Redesigning a minibinder against a HicB family protein

The target is a HicB family protein from Natrialbaceae, possibly just one domain of it.

Target sequence: MPSDADSDADADADTHTERELTVDLSAYDELRDETVSLRVNENGLYIADHEESGVSSQGQSEEIAIENLQEAVSTYRDGQSDDTGDDWL

Starting binder sequence: SKREIIKYIIILKRTIKILEKKGKYKIAKLLKIMLKSFEENPESILDVLEETKNSKMVKIFRYAYKKLQ

Backbone model:
Amino acid sequence: MPSDADSDADADADTHTERELTVDLSAYDELRDETVSLRVNENGLYIADHEESGVSSQGQSEEIAIENLQEAVSTYRDGQSDDTGDDWL
Amino acid sequence: SKREIIKYIIILKRTIKILEKKGKYKIAKLLKIMLKSFEENPESILDVLEETKNSKMVKIFRYAYKKLQ
């Protein structure tokens, strides 16, 4: 076996693999020109993070994860009321 | 485990209903997006909750889980 396989066996610090985006973010108003990272966990689930808002979404494919992220960021920004940690329950 | 996953889905659905009854439709919509993803891939729920524990949606859900369990 070539020695290159041994270096690929080293684990990253996290439990997921960062992936290059293939979806065109310019079609997504909340995500274009902003920082989006994509990763895939051990079960093959795509996780997309939007750094500027701190919102994350997931999907069975990159496209689904990005579509869910766009909807979540849009919803979050459409009224940033702080309901977290209140007696709303 | 499957029982733990089922409990998370049940509590998430309850949380969404309570938020809608209280008129918190934006937060409820955020949790509905997460619920859709969980139902499509239930075996990843525990990993997602840990791997995205700092996200705003997961923080909201964990607060609700604590209050409703």
């Amino acid at each position: 076996m070539p020695s290159d396989a041994d270096s690929d066996a080293d684990a990253d610090a996290d439990t997921h693999t960062e992936r290059e985006l293939t979806v065109d973010l310019s079609a997504y108003d909340e995500l274009r020109d902003e920082t989006v990272s994509l990763r895939v966990n051990e079960n093959g689930l795509y996780i997309a993070d939007h750094e500027e808002s701190g919102v994350s979404s997931q999907g069975q494919s990159e496209e689904i994860a990005i579509e869910n992220l766009q909807e979540a960021v849009s919803t979050y920004r459409d009224g940033q009321s702080d309901d977290t940690g209140d007696d709303w329950l | 485990s499957k029982r733990e996953i089922i409990k998370y889905i049940i509590i998430l659905k309850r949380t969404i209903k309570i938020l809608e009854k209280k008129g918190k439709y934006k937060i409820a919509k955020l949790l509905k997006i997460m619920l859709k993803s969980f139902e499509e891939n239930p075996e990843s729920i525990l990993d997602v909750l840990e791997e995205t524990k700092n996200s705003k949606m997961v923080k909201i859900f964990r607060y609700a889980y604590k209050k409703l369990q």

All structures and binding changes here come from computer predictions of each variant's interface, and none is measured.

The first variant is E51Q, which is predicted to be neutral. The binder's Glu51, in helix 3, hydrogen bonds to target Thr15, touches Ile47 and uses its backbone to bond to Arg39. Glutamine keeps the last two and trades Thr15 for contact with His16, so the negative charge seems dispensable. The starting design stays.

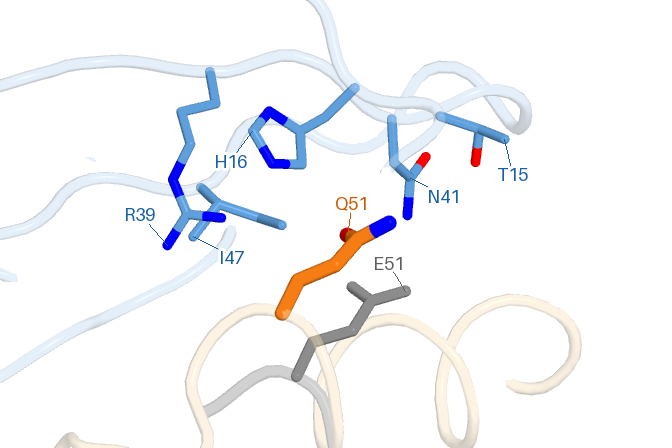
E51Q near target Thr15, His16, Arg39 and Ile47, with the old side chain gray, the new one orange and target residues blue. Here and below, any dashes link polar atoms that lie close in one sampled model; the description keeps to bonds found in a majority of the models.

With L19F+L68Y, the predicted effect is negligible. Leu19 in binder helix 1 rests against target Trp88, while the larger phenylalanine only grazes it. Position 68 makes no lasting target contact with either side chain. Neither aromatic ring adds useful packing, and the pair is dropped.

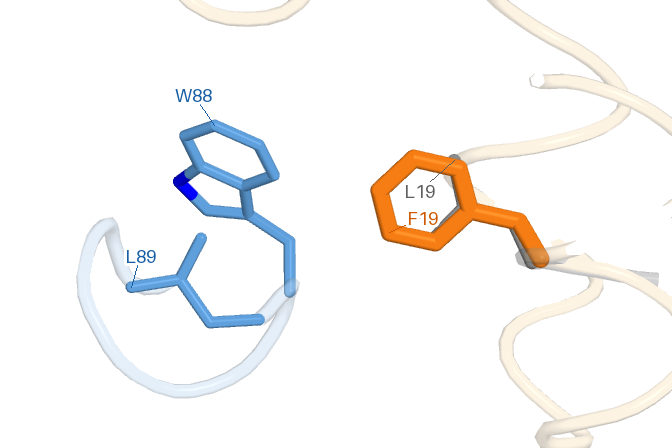
L19F beside target Trp88 and Leu89.

K26R+K56G is computed to be unfavorable. The binder's Lys26, in helix 2, lies against target Asp78 and Gly79, and Lys56, in helix 4, touches Tyr76 and shares a backbone hydrogen bond with Gly54. Neither replacement can be placed reliably. Glycine might loosen the helix, but the two changes can't be judged separately.

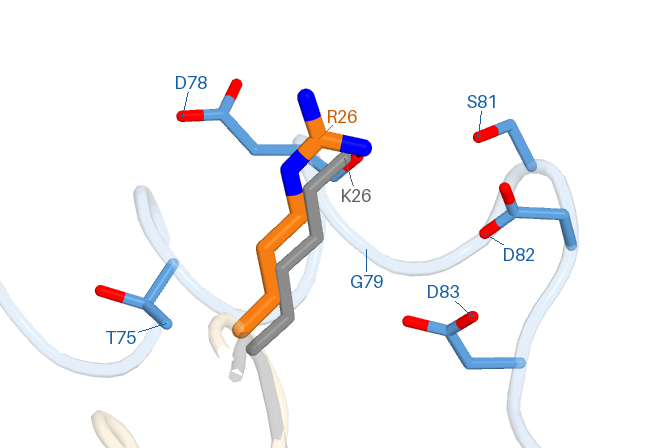
K26R near target Thr75, Asp78 and Gly79.

K24R+I27V leaves the modelled interface about as good as before. The binder's Lys24, in a loop, and Ile27, in helix 2, both touch target Asp83. Arginine merely brushes Asp83 and nearby residues, and valine skims Asp82, which suggests that the original contacts contribute little. The starting design is still the best design so far.

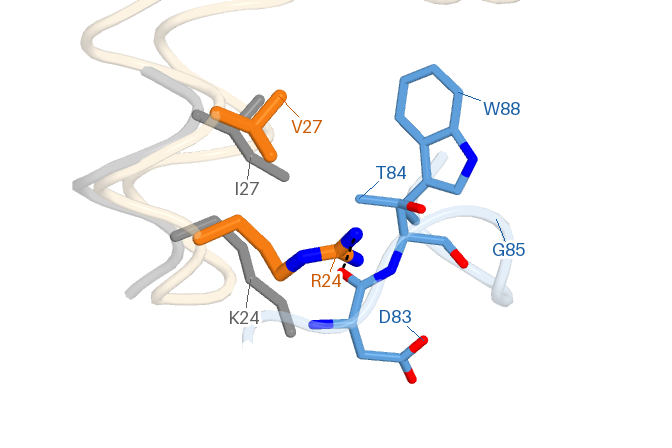
K24R+I27V with target Asp83, Thr84, Gly85 and Trp88.

For K56P+R62N, the predicted effect is strongly positive. The binder's Pro56 gives up lysine's backbone bond to target Gly54 but sits against Val55 and Tyr76, and neighboring Ser55 gains a hydrogen bond to the backbone of target Ser56. Proline suits the start of a helix, and its ring plausibly fits this hydrophobic patch. Position 62 has no persistent contact before or after, though its contribution isn't isolated. Both changes carry forward.

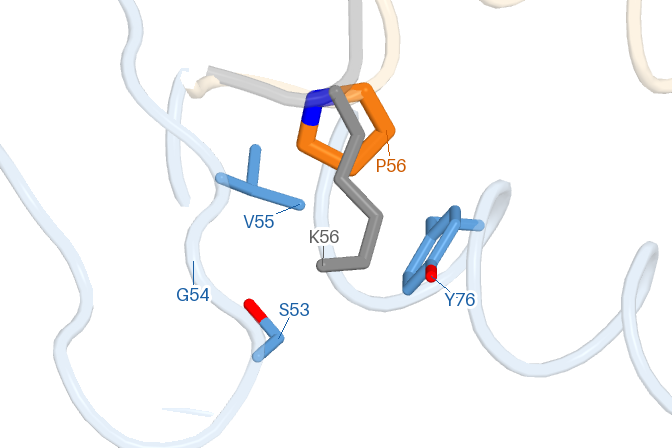
K56P among target Gly54, Val55 and Tyr76.

Next, Y63R is predicted to be neutral. Tyr63 in binder helix 4 leans on target Trp88 and Leu89, whereas arginine just reaches Asp86. The binder's Lys67 picks up a hydrogen bond to the Leu89 backbone, perhaps offsetting the lost packing. Tyrosine is retained.

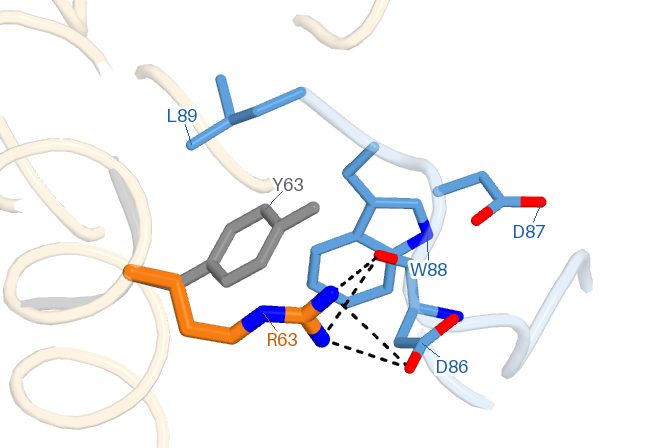
Y63R near target Asp86, Trp88 and Leu89.

K29I makes no real difference to predicted binding. Lys29 in binder helix 2 touches Glu71 and Thr75 on the target's helix, and isoleucine keeps only Thr75. The reach to Glu71 appears optional, and the change is set aside.

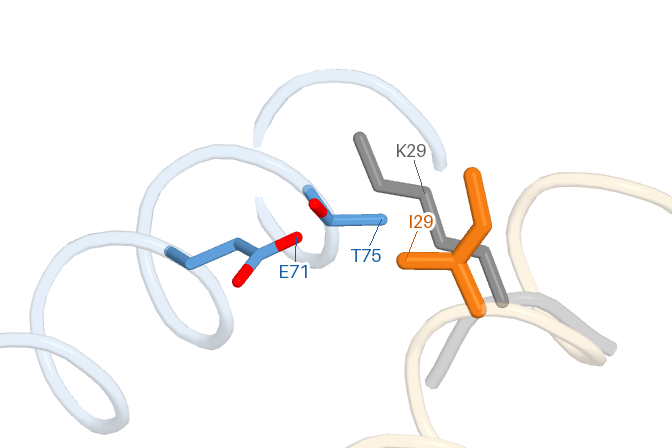
K29I facing target Glu71 and Thr75.

With K22Y+S55Q, the modelled interface deteriorates. Tyr22 in binder helix 1 loses lysine's contact with target Trp88, as does nearby Leu19. In the loop before helix 4, Gln55 touches target Val55 and Ser56 and hydrogen bonds to the latter, but serine's bond to that residue's backbone is gone. Either change could be responsible.

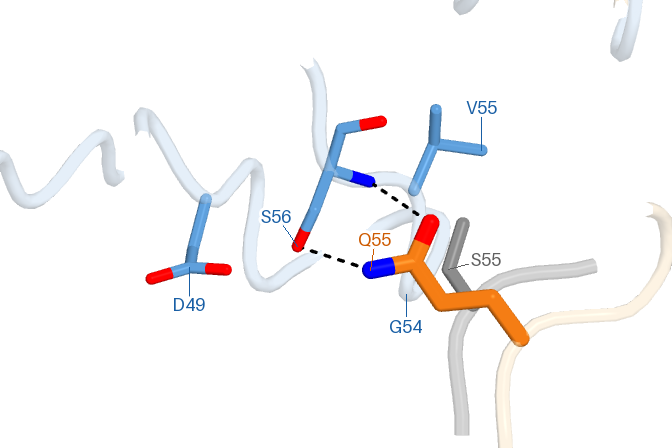
S55Q beside target Gly54, Val55 and Ser56.

The predicted effect of M57L is negative. Met57 in binder helix 4 nestles against target Ala72, which leucine hardly reaches. Both are hydrophobic, so shape is the likely issue: methionine's longer, unbranched chain can extend where leucine's cannot. The binder's Lys26 also slips off target Asp78 and Gly79.

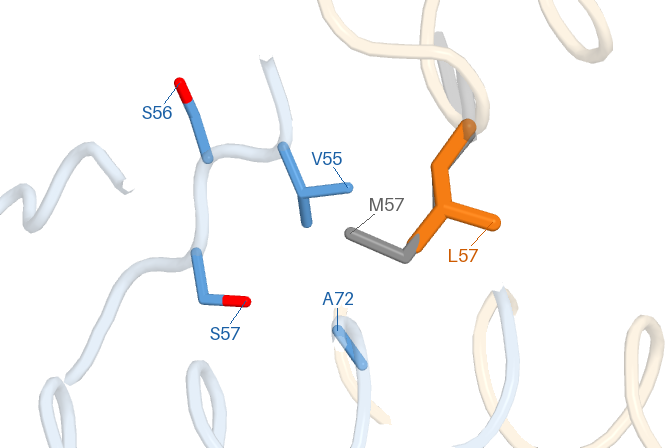
M57L near target Val55, Ser57 and Ala72.

K26H+S55L is predicted to be strongly deleterious. The binder's Lys26 forms a salt bridge with target Asp78, and its Ser55 hydrogen bonds to the target backbone at Ser56. The variant's placement is too uncertain to read new contacts. Histidine is shorter and mostly uncharged, and leucine has no hydroxyl, so both interactions are probably at risk.

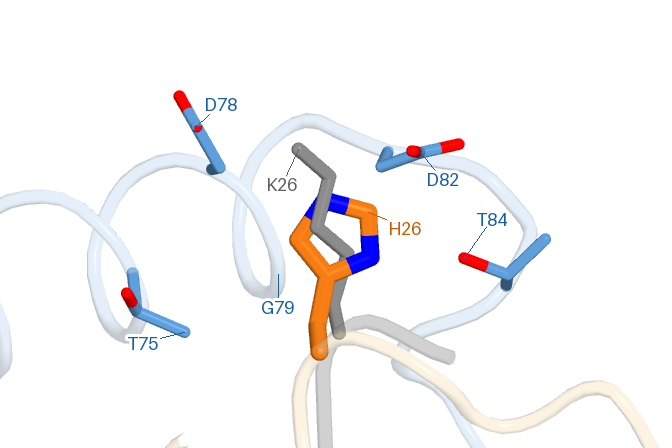
K26H near target Thr75, Asp78 and Gly79.

E51W is computed to be favorable. The binder's Glu51 has a hydrogen bond to target His16 and both a salt bridge and a backbone bond to Arg39. Tryptophan exchanges these for packing across His16, Arg39 and Ile47, while the binder's Asp47 gains hydrogen bonds to target His16 and Asn41. The broad ring and new polar contacts apparently outweigh the losses, and this becomes the best design so far.

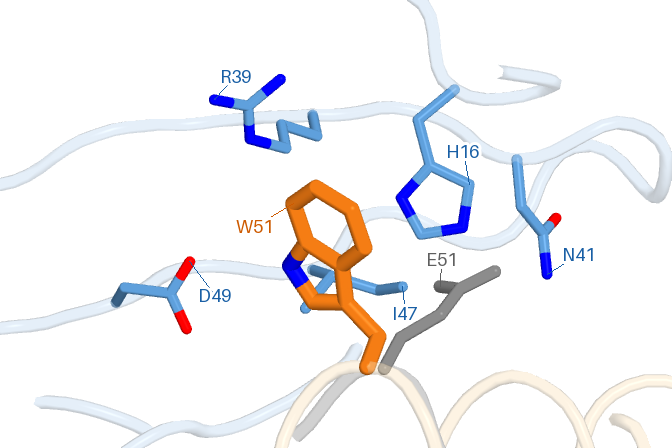
E51W against target His16, Arg39 and Ile47.

W51P has a large negative predicted effect. Of tryptophan's contacts, proline keeps only target His16, and the binder's Asp47 loses its hydrogen bond to that histidine. Proline covers much less surface and may also distort helix 3, since it lacks the backbone NH that a helix normally uses.

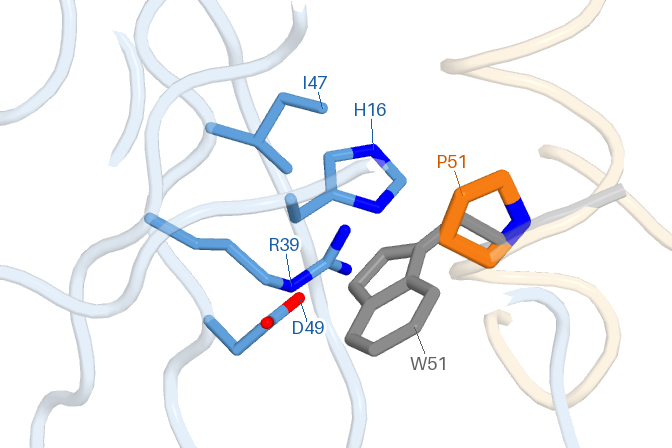
W51P with target His16, Arg39 and Ile47.

The modelled interface deteriorates sharply with E43Q+D47T, both in binder helix 3. Position 43 only brushes target Asn43 either way. Threonine, however, loses Asp47's hydrogen bonds to target His16 and Asn41 and scarcely meets them. That makes the missing carboxylate at 47 the likelier cause, although it isn't tested alone.

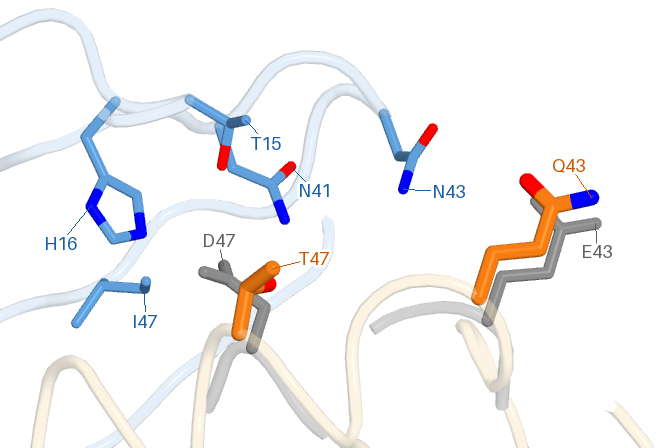
E43Q+D47T near target His16, Asn41 and Asn43.

I18R+W51Q is predicted to be neutral. Arg18 in binder helix 1 loses isoleucine's contact with target Leu89. Gln51 loses Ile47 but still touches His16 and makes a backbone hydrogen bond to Arg39. Tryptophan is evidently not the only workable residue here, but with no gain the best design so far keeps it.

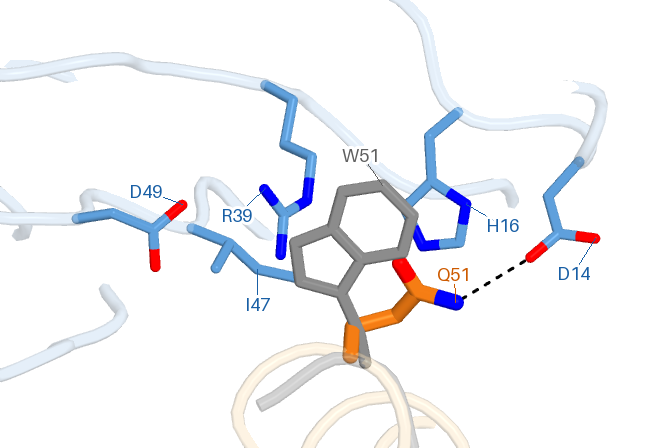
W51Q with target His16, Arg39 and Ile47.

For E40Q, the predicted effect is negligible. Glu40 in binder helix 2 touches target Gln60 and hydrogen bonds to it through the backbone, while glutamine makes only glancing contact. This interaction seems to matter little, and glutamate stays.

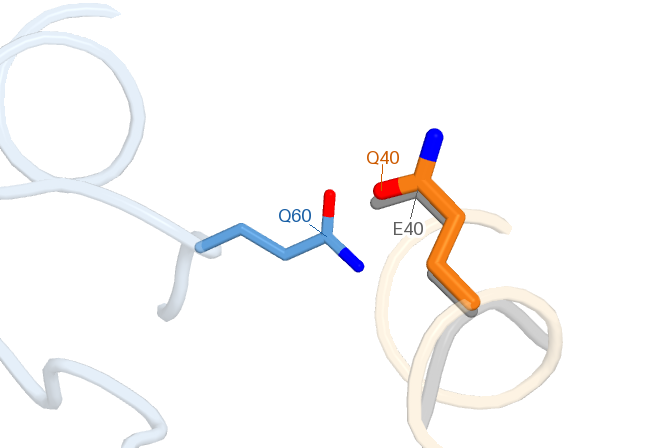
E40Q beside target Gln60.

Y63R, now made on the design containing Trp51, is predicted to be beneficial. The binder's Tyr63 touches target Leu89, and arginine has no consistent partner. Elsewhere, the binder's Asn41 gains a hydrogen bond to target Gln60 and Pro56 meets Gly54, while Lys29 loses its salt bridge to Glu71. The contacts don't clearly explain the gain, although added positive charge may suit the target's acidic tail. The change carries forward.

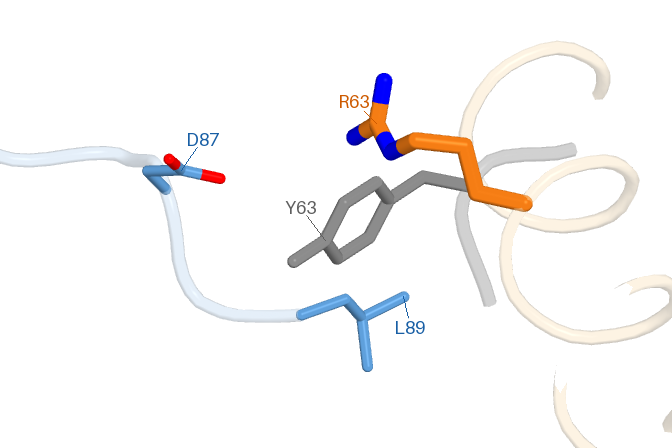
Y63R near target Asp87 and Leu89.

T15I+W51E is computed to be highly unfavorable. Position 15 in binder helix 1 has no stable target contact with either residue. Trp51 spans target Asp14, His16, Arg39 and Ile47, but glutamate keeps only His16, and the binder's Asp47 loses its bonds to target His16 and Asn41. This resembles undoing the earlier gain from E51W, though T15I may contribute.

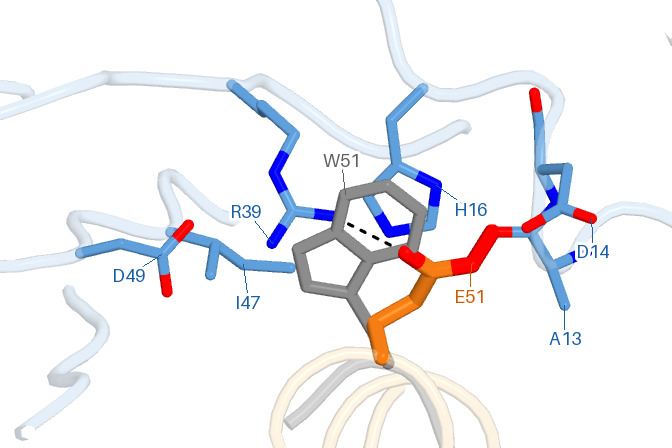
W51E with target Asp14, His16, Arg39 and Ile47.

The best design overall is E51W+K56P+R62N+Y63R, with a confidently modelled interface and much better predicted binding than the start.

Final binder sequence: SKREIIKYIIILKRTIKILEKKGKYKIAKLLKIMLKSFEENPESILDVLEWTKNSPMVKIFNRAYKKLQ

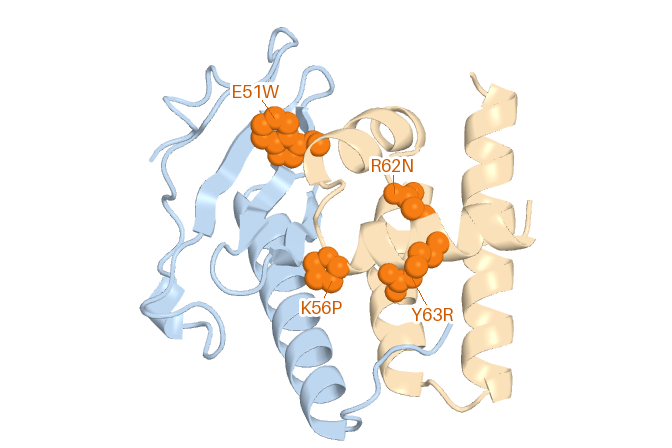
The final complex, with the target pale blue, the binder pale orange and the changed side chains as orange spheres.

The predictions favor a binder whose helix 3 engages the target around His16 and Arg39. Tryptophan at binder position 51 covers that patch, and glutamine is tolerated in the pairing tried. Contact with Arg39 may be what matters, since both variants that lose it drop sharply. Aspartate at binder position 47 supplies hydrogen bonds to target His16 and Asn41.

At the start of helix 4, the predictions favor proline at 56 against target Val55 and Tyr76, introduced together with Asn62, and methionine over leucine at 57. The binder's Ser55 and the positively charged Lys26, opposite target Asp78, look worth keeping, though both are only changed in pairs. Hydrophobic Leu30 and Ile33 line the target's helix, Ser37 bonds to target Gln58, and Ile60 rests on target Trp88, but these positions are untested.

Binder positions 18, 19, 24, 27, 29 and 40 tolerate the replacements tried, and the predicted benefit of Arg63 depends on the rest of the design. The predictions argue against proline at 51 and leucine at 57 and, less directly, against returning to glutamate at 51, threonine at 47, glycine at 56 and larger residues at 55.